# Side-chain replacements in a minibinder for CbpM

The target is the chaperone modulator CbpM from Flavobacterium.

Target sequence: MENTELIIVEVFCAEYRVEPALIEELNEFGLIDFVQTNGQNYIHSDHLRQIEKIIQFHNELNINKEGIEVILDLLERINTANQHAKYLQDKLRLYE

Starting binder: SKKKKRKKLLKKVLKKILIKDFGLSEEDAEEIADDFVDKFEDFFDPDDDEAFENFFQAFLLALLNQ

The two are predicted to dock like this:
Amino acid sequence: MENTELIIVEVFCAEYRVEPALIEELNEFGLIDFVQTNGQNYIHSDHLRQIEKIIQFHNELNINKEGIEVILDLLERINTANQHAKYLQDKLRLYE
Amino acid sequence: SKKKKRKKLLKKVLKKILIKDFGLSEEDAEEIADDFVDKFEDFFDPDDDEAFENFFQAFLLALLNQ
């Protein structure tokens, strides 16, 4: 059974010293997904590493949300192409 | 110019990384490297070298830390 943890968005913002308006903007744009229950928004702990990268891109490298989306899209395309190459490579091993 | 030459060099570096370290075909690596530059130019000032280098740096950090 997976260990899952929900973090209140306000707690995340305080811990990571992130403006709440930025997190709300990123969620509205679609870069960050909240879990919503009982009128509160949560961040799933499985997404923390990705969210930390998004915040770093925005706050440390001055990349806007549109640019961050481009980076994440290109990364997914690379991962997909890489997985396909590994699949073909594994199939070729069956004939060695 | 020095600025245009640097952007072209960084694009070549990206393509090489995608082929050597991520196993992409020449075609896929070229397409992604071209699109990286095209997308930068769509969303940022094409002549802003600092913005391009920051964008490239962010992308590489994300790529190598996956």

All structures here are predictions, and every effect on binding is computed from their interfaces rather than measured.

## L24Q, D35E, K39P and F59M

What happens when a binder loop and helices 2 and 3 change together?

Result: The modelled interface deteriorates sharply, leaving no reliable placement of the binder. Originally, its Phe59 rests against target Ile71, Leu74, Leu75 and Ile78, and its Asp35 forms a salt bridge with target Arg77. Proline, which lacks a backbone NH, may disrupt helix 2, but no replacement can be singled out.

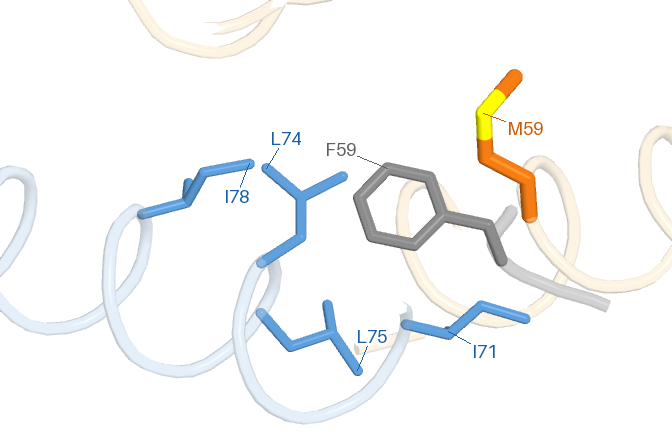
F59M beside target Ile71, Leu74, Leu75 and Ile78, with the old side chain gray, the new one orange and target residues blue. Each close-up shows one of several predicted models, with close polar atoms joined by dashes; the discussion ignores those that don't recur across predictions.

## L18F and Q57F

How do added aromatic rings fare in helices 1 and 3?

Result: The calculation strongly disfavors them, and the binding arrangement becomes uncertain. In the starting binder, Leu18 meets target Ile78 and Gln57 grazes target Leu61. Either ring might be too bulky.

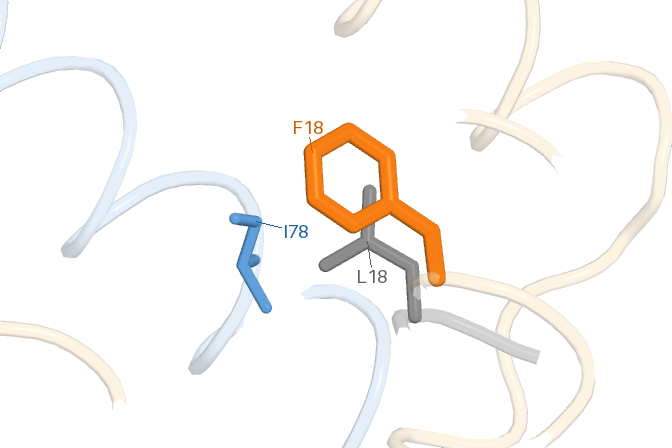
L18F beside target Ile78.

## I32V, F43Q, N54T and F59M

What follows from these replacements across helices 2 and 3?

Result: The modelled interface deteriorates greatly, with no dependable docking. The binder's Ile32 had covered target Arg77 and Ile78, and its Phe43 target Glu66 and Val70. Shrinking one and making the other polar, while losing the Phe59 ring, plausibly removes too much nonpolar surface.

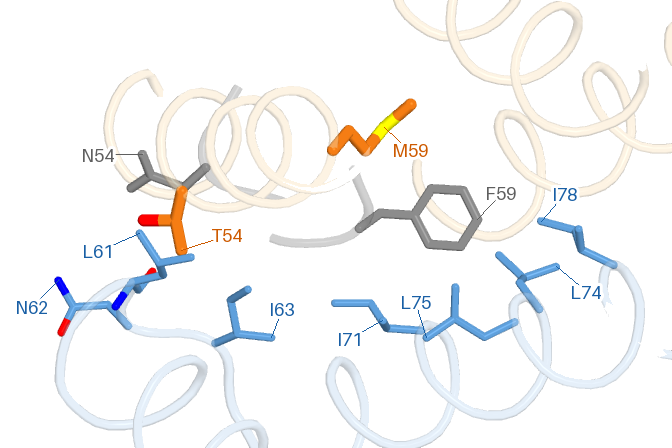
F59M and N54T overlaid on the earlier pose, near target Leu61, Ile63, Ile71, Leu74, Leu75 and Ile78.

## F22H and K39V

What do histidine in helix 1 and valine in helix 2 bring?

Result: This variant is heavily disfavored by the calculation, which cannot place it reliably. Binder Phe22 had leaned on target Ile78, and binder Lys39 on target Val70. Histidine is more polar than phenylalanine and valine is a poor helix former, so either could contribute.

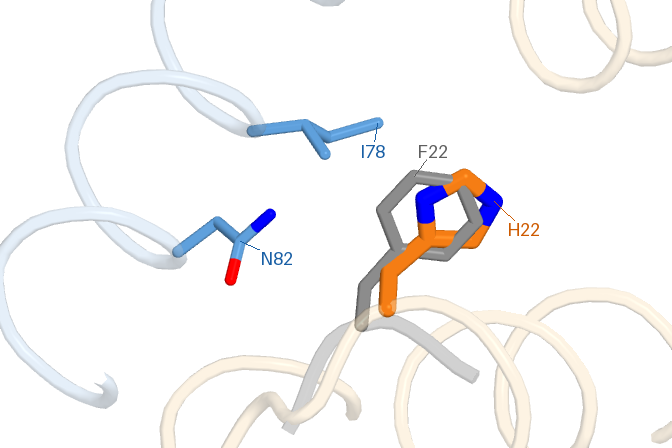
F22H with target Ile78 and Asn82.

## D45E and Q66N

Does it matter if one loop side chain lengthens and the terminal one shortens?

Result: The modelled interface deteriorates severely and loses a trustworthy orientation. Binder Asp45 has no persistent target partner, while binder Gln66 hydrogen-bonds to target Asn79. Asparagine may fall short of that partner, although this hardly explains so large an effect.

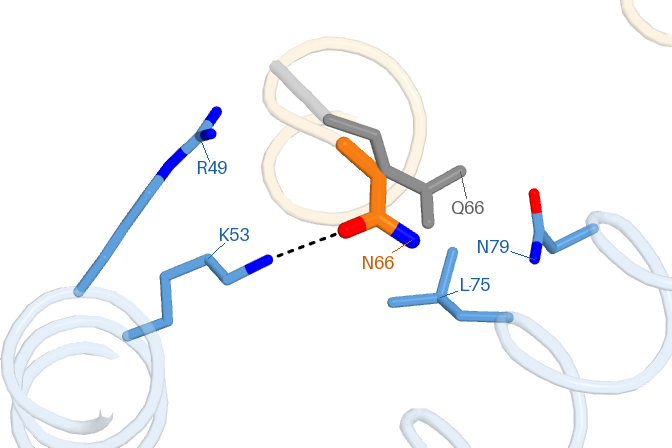
Q66N among target Arg49, Lys53, Leu75 and Asn79.

## F43I

What does isoleucine do in place of this helix 2 ring?

Result: The modelled interface improves, and the variant becomes the running best. Like the phenylalanine, binder Ile43 lies against target Glu66 and Val70. Unchanged partners leave the gain unexplained, though a compact nonpolar side chain may fit them more comfortably.

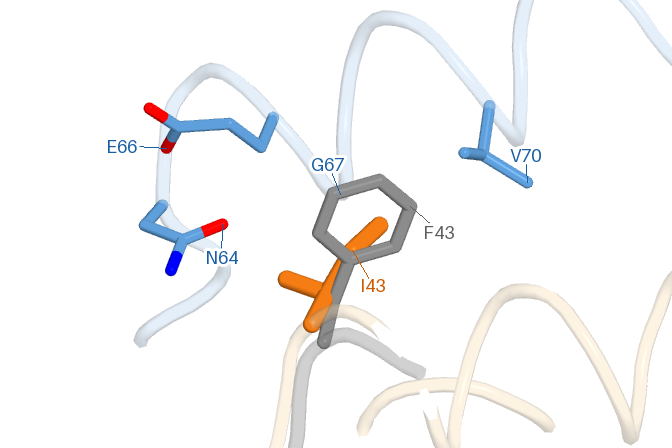
F43I beside target Asn64, Glu66, Gly67 and Val70.

## Q66H

How does histidine serve as the binder's terminal residue?

Result: It is disfavored by the calculation, and the F43I design stands. The glutamine's hydrogen bond to target Asn79 gives way to a glancing contact with target Lys53, and binder Ile32 leaves target Arg77. As with asparagine, glutamine's reach may be what is missing.

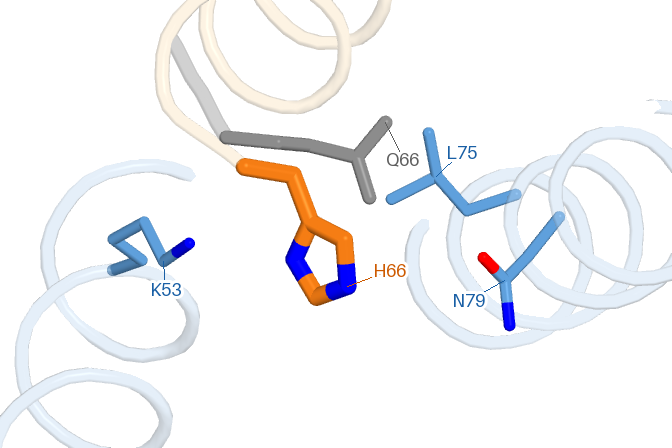
Q66H with target Lys53, Leu75 and Asn79.

## F22P, I43L, F59L and L63I

What comes of proline in helix 1 alongside aliphatic exchanges in helices 2 and 3?

Result: The modelled interface deteriorates drastically, and no credible complex emerges. Binder Phe22 had supplied both a ring against target Ile78 and a backbone hydrogen bond to target Asn82. Proline could distort that arrangement, so the milder replacements cannot be judged here.

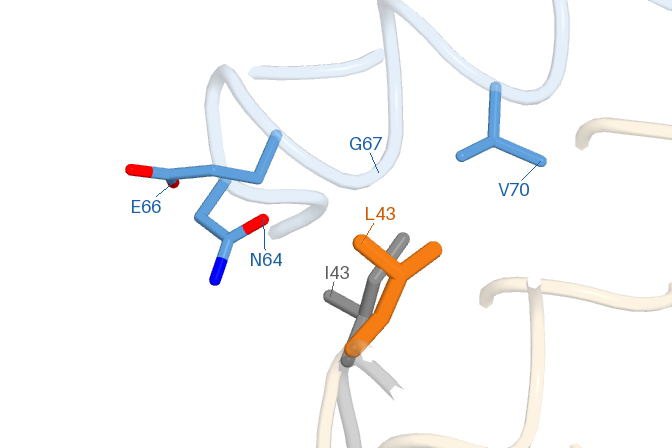
I43L beside target Asn64, Glu66, Gly67 and Val70.

## G23L and F44Y

How does the binder respond to an added side chain in one loop and a hydroxyl in another?

Result: The calculation favors the pair, which joins F43I in the running best. Binder Phe44 lay against target Asn64 and Gly67; tyrosine keeps the asparagine contact and adds hydrogen bonds to its side chain and backbone. Binder Leu23 brushes target Asn82 and Ala85, as glycine did, and also reaches Lys86 and Gln89.

Meanwhile, binder Leu24 loses target Asn82, and binder Ile32 loses target Arg77. The hydrogen bonds are an attractive explanation for the gain, but neither replacement is tested alone.

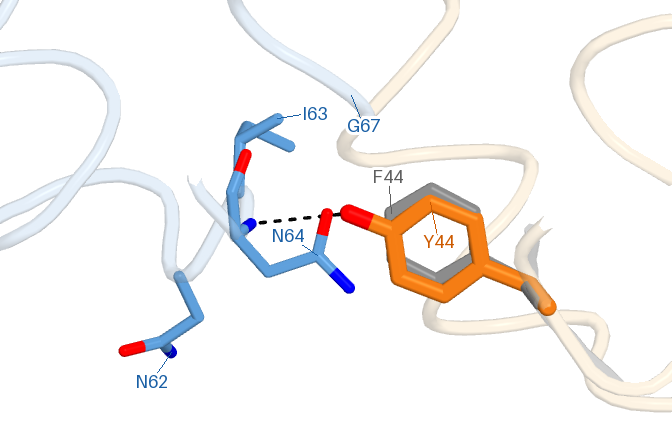
F44Y with target Asn62, Ile63, Asn64 and Gly67.

## A58S and L61A

What if helix 3 gains a hydroxyl and loses a leucine?

Result: A large deterioration of the modelled interface follows, with the binder's position unresolved. Its Ala58 had nestled against target Phe57 and Ile63, while its Leu61 skimmed the target's own Leu61. These nonpolar surroundings may suit neither added polarity nor reduced coverage.

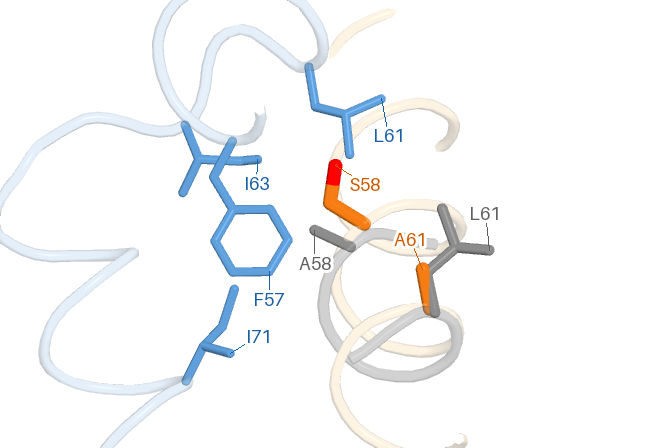
A58S and L61A overlaid on the earlier pose, near target Phe57, Leu61, Ile63 and Ile71.

## K39S, F56L, L61I and L63I

Where does removing a helix 2 charge while reshaping helix 3 lead?

Result: The modelled interface improves, and all these replacements enter the running best. Binder Ser39 retains the contact with target Val70 without lysine's positive charge near target Arg77, which may relieve repulsion. Binder Ile61 now meets target Phe57, while binder Ile63 keeps target Leu75 but gives up Ile78. Position 56 has no lasting target contact either way.

Elsewhere, binder Asn54 gains a hydrogen bond to the backbone of target Leu61, and binder Leu24 and Ile32 recover their lost partners. Binder Phe59 and Ala62 lose target Leu75. The credit belongs to the combination.

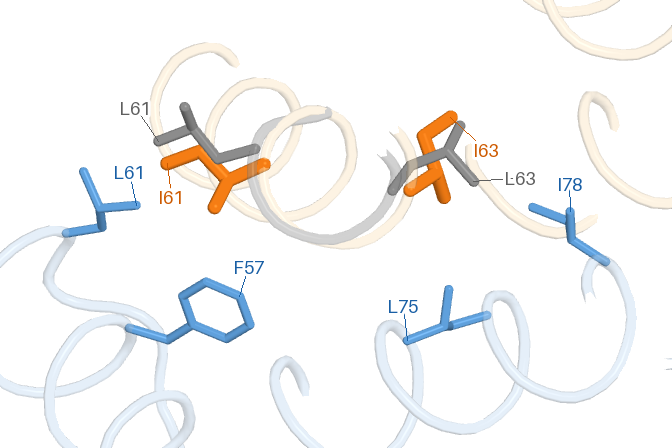
L63I and L61I with target Phe57, Leu61, Leu75 and Ile78.

## L23M, L24Y, D35E and A62S

How do these replacements in the first loop and helices 2 and 3 combine?

Result: The variant is strongly disfavored by the calculation and has no well-defined binding mode. Binder Leu24 had fitted against target Ile78, Ala81 and Asn82, where tyrosine may be too large. Glutamate could also shift the salt bridge to target Arg77, and serine brings polarity beside target Phe57.

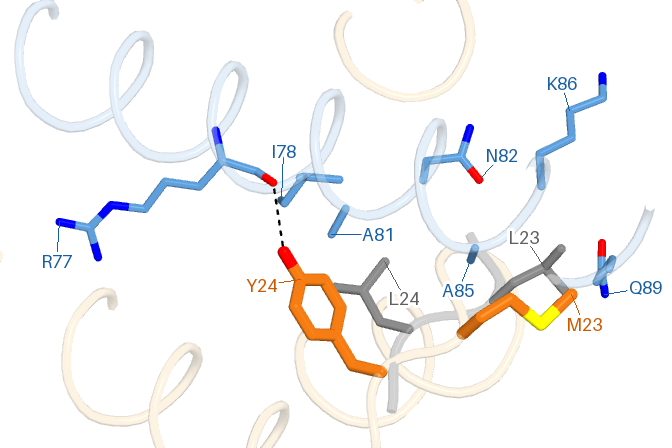
L24Y and L23M near target Arg77, Ile78, Ala81, Asn82, Ala85, Lys86 and Gln89.

## N54L, Q57M, I61F and N65Q

What does a more hydrophobic helix 3, with a longer amide just beyond it, produce?

Result: The modelled interface deteriorates steeply, and the docking is unreliable. Leucine cannot reproduce a side-chain hydrogen bond from binder Asn54 to the backbone of target Leu61. Phenylalanine may also crowd target Phe57, where binder Ile61 sat. Neither explanation is isolated.

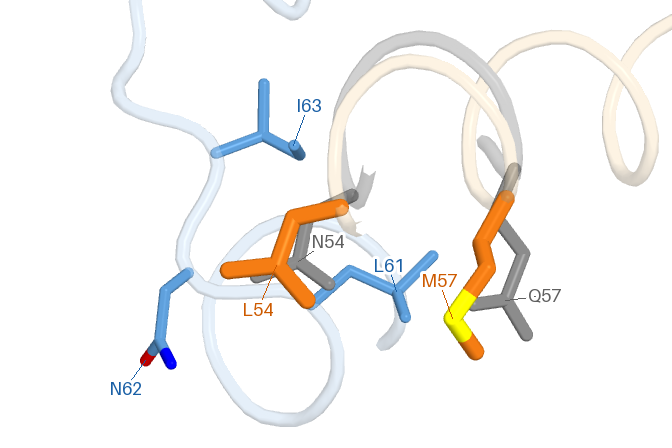
N54L and Q57M overlaid on the earlier pose, beside target Leu61, Asn62 and Ile63.

## N65S

What difference does serine make in the binder's tail?

Result: The modelled interface is about as good as before, so the running best keeps asparagine. A faint contact with target Arg49 becomes a hydrogen bond to target Lys53, while binder Ile43 loses target Val70. These changes may offset each other.

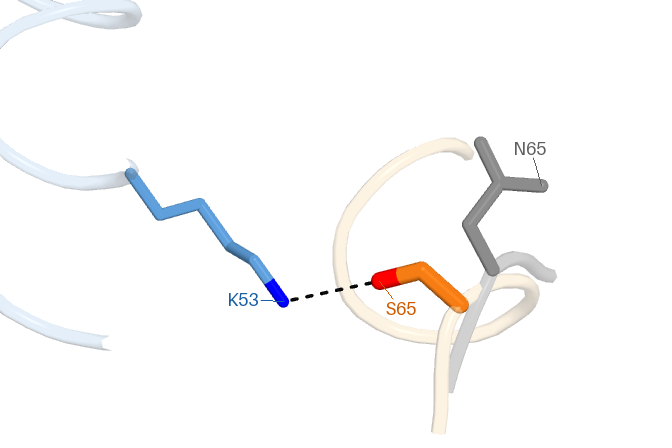
N65S with target Lys53.

## F36L and F59L

How does leucine compare with phenylalanine in helices 2 and 3?

Result: The calculation has no clear preference, and the running best stays. Binder Leu36 still meets target Leu74; binder Leu59 keeps target Leu74 and Ile78 but loses Ile71. Binder Ala62 and Ile63 gain target Leu75 and Ile78 respectively, while binder Ile43 loses target Val70. Repacking seems to compensate for the missing rings.

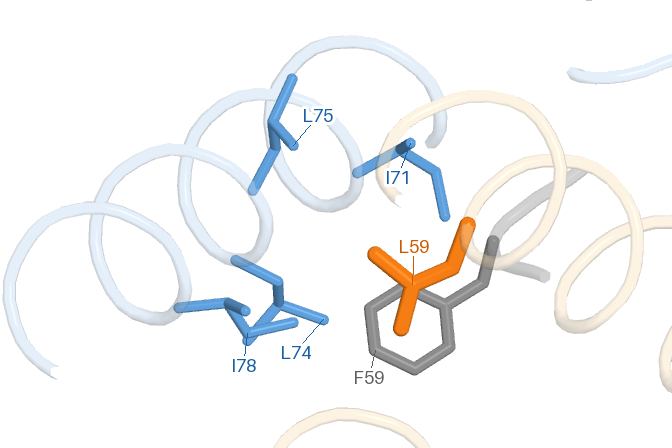
F59L among target Ile71, Leu74, Leu75 and Ile78.

## L18S, E31Q, D35V and I43R

What happens when polarity and charge are redistributed over helices 1 and 2?

Result: The modelled interface deteriorates greatly. Binder Ser18 lacks leucine's contact with target Ile78, and binder Val35 touches target Leu74 but forfeits the salt bridge to Arg77. Binder Gln31 still grazes that arginine, and binder Arg43 retains target Glu66 and Val70.

The backbone hydrogen bond from binder Phe22 to target Asn82 also disappears, as do binder Leu24's contacts with target Ala81 and Asn82. Together, these losses suggest that this end of the interface loosens.

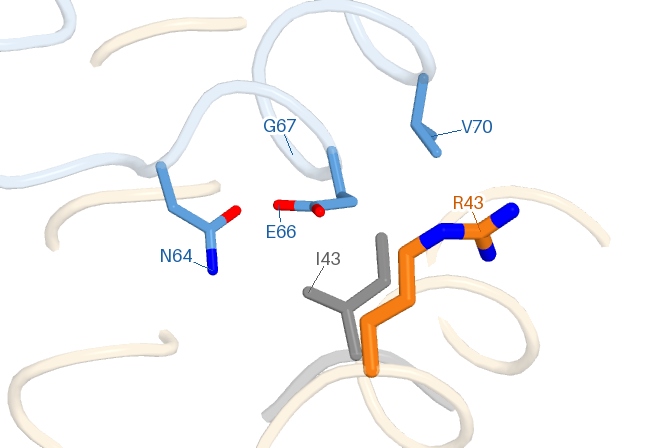
I43R beside target Asn64, Glu66, Gly67 and Val70.

## D21F

What does exchanging an acid for a ring do in helix 1?

Result: The variant is neither favored nor disfavored by the calculation, and is not adopted. Neither side chain holds a target contact, which probably explains the indifference.

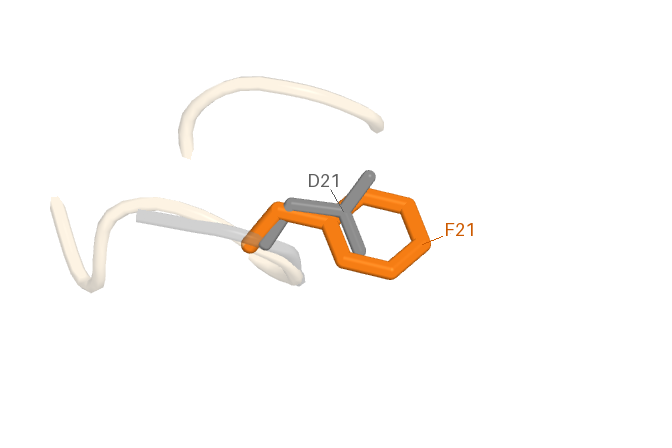
D21F, with no target residue close enough to be drawn.

## F22K and A62F

What if helix 1 gives up a ring and helix 3 acquires one?

Result: The modelled interface deteriorates, leaving the running best unchanged. Binder Lys22 preserves the contact with target Ile78 and the backbone bond to target Asn82. Binder Phe62 extends beyond alanine's partner, target Phe57, to Lys53, Ile71, Leu72 and Leu75.

However, binder Ile63 and Gln66 lose target Leu75, and binder Leu24 loses target Asn82, despite some gains nearby. The new ring may displace its neighbors, or lysine's charge may sit poorly beside a nonpolar patch.

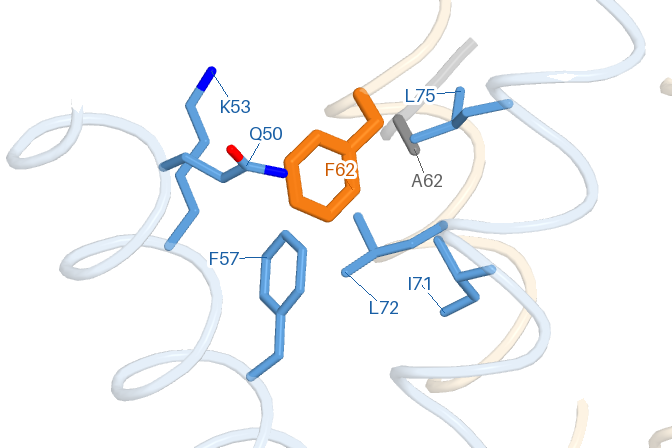
A62F among target Gln50, Lys53, Phe57, Ile71, Leu72 and Leu75.

## L18M, L24F, I32R and F55A

How does changing nonpolar residues in every helix and the first loop turn out?

Result: The calculation strongly disfavors this variant and finds no convincing placement. Binder Phe55 had spanned target Ile63, Gly67, Val70 and Ile71, so alanine probably leaves a cavity. Arginine at binder position 32 could also be repelled by target Arg77.

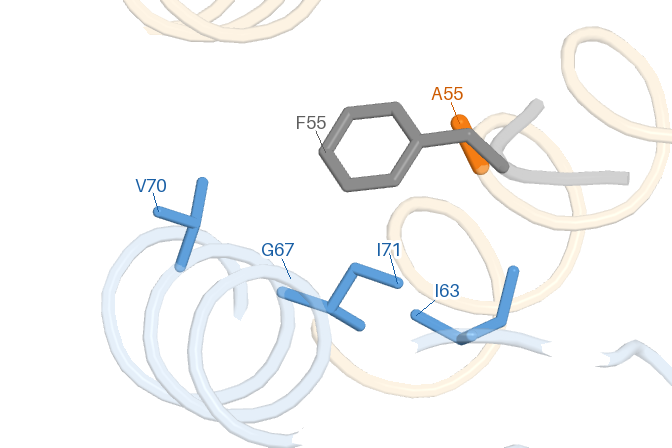
F55A overlaid on the earlier pose, beside target Ile63, Gly67, Val70 and Ile71.

## What CbpM wants from a binder

The best design carries G23L, K39S, F43I, F44Y, F56L, L61I and L63I. Its interface is confidently modelled and far better than the starting one, though real binding remains unknown.

Final binder: SKKKKRKKLLKKVLKKILIKDFLLSEEDAEEIADDFVDSFEDIYDPDDDEAFENFLQAFLIAILNQ

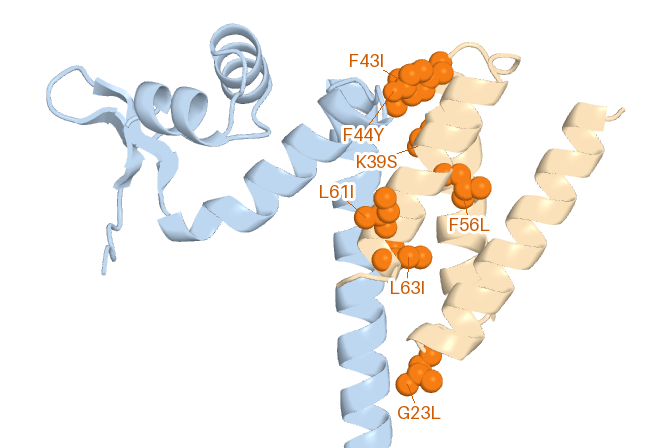
The whole final complex, with the target pale blue, the binder pale orange and side chains that differ from the start as orange spheres.

The predictions favor nonpolar coverage of the target helix running from Val70 to Ile78. Binder Leu18, Phe22, Leu24 and Ile32 gather around target Ile78, while binder Phe36, Phe55, Phe59 and Ile63 cover the rest of that face. Leucines are tolerated together at binder positions 36 and 59, and isoleucine is preferred to phenylalanine at 43. Beside target Phe57, the favored design uses small alanines at 58 and 62 and isoleucine at 61.

It also supplies specific polar partners: Asp35 for target Arg77, Tyr44 for target Asn64, Asn54 for the backbone of target Leu61, and its Phe22 backbone for target Asn82. Uncharged serine at binder position 39 and glutamine at 66 complete the pattern.

The predictions argue against helical prolines, positive charge near target Arg77, polar or much smaller replacements on the nonpolar face, and bulk added merely to gain contacts. These cautions are inferences, since they come from replacements made in combination.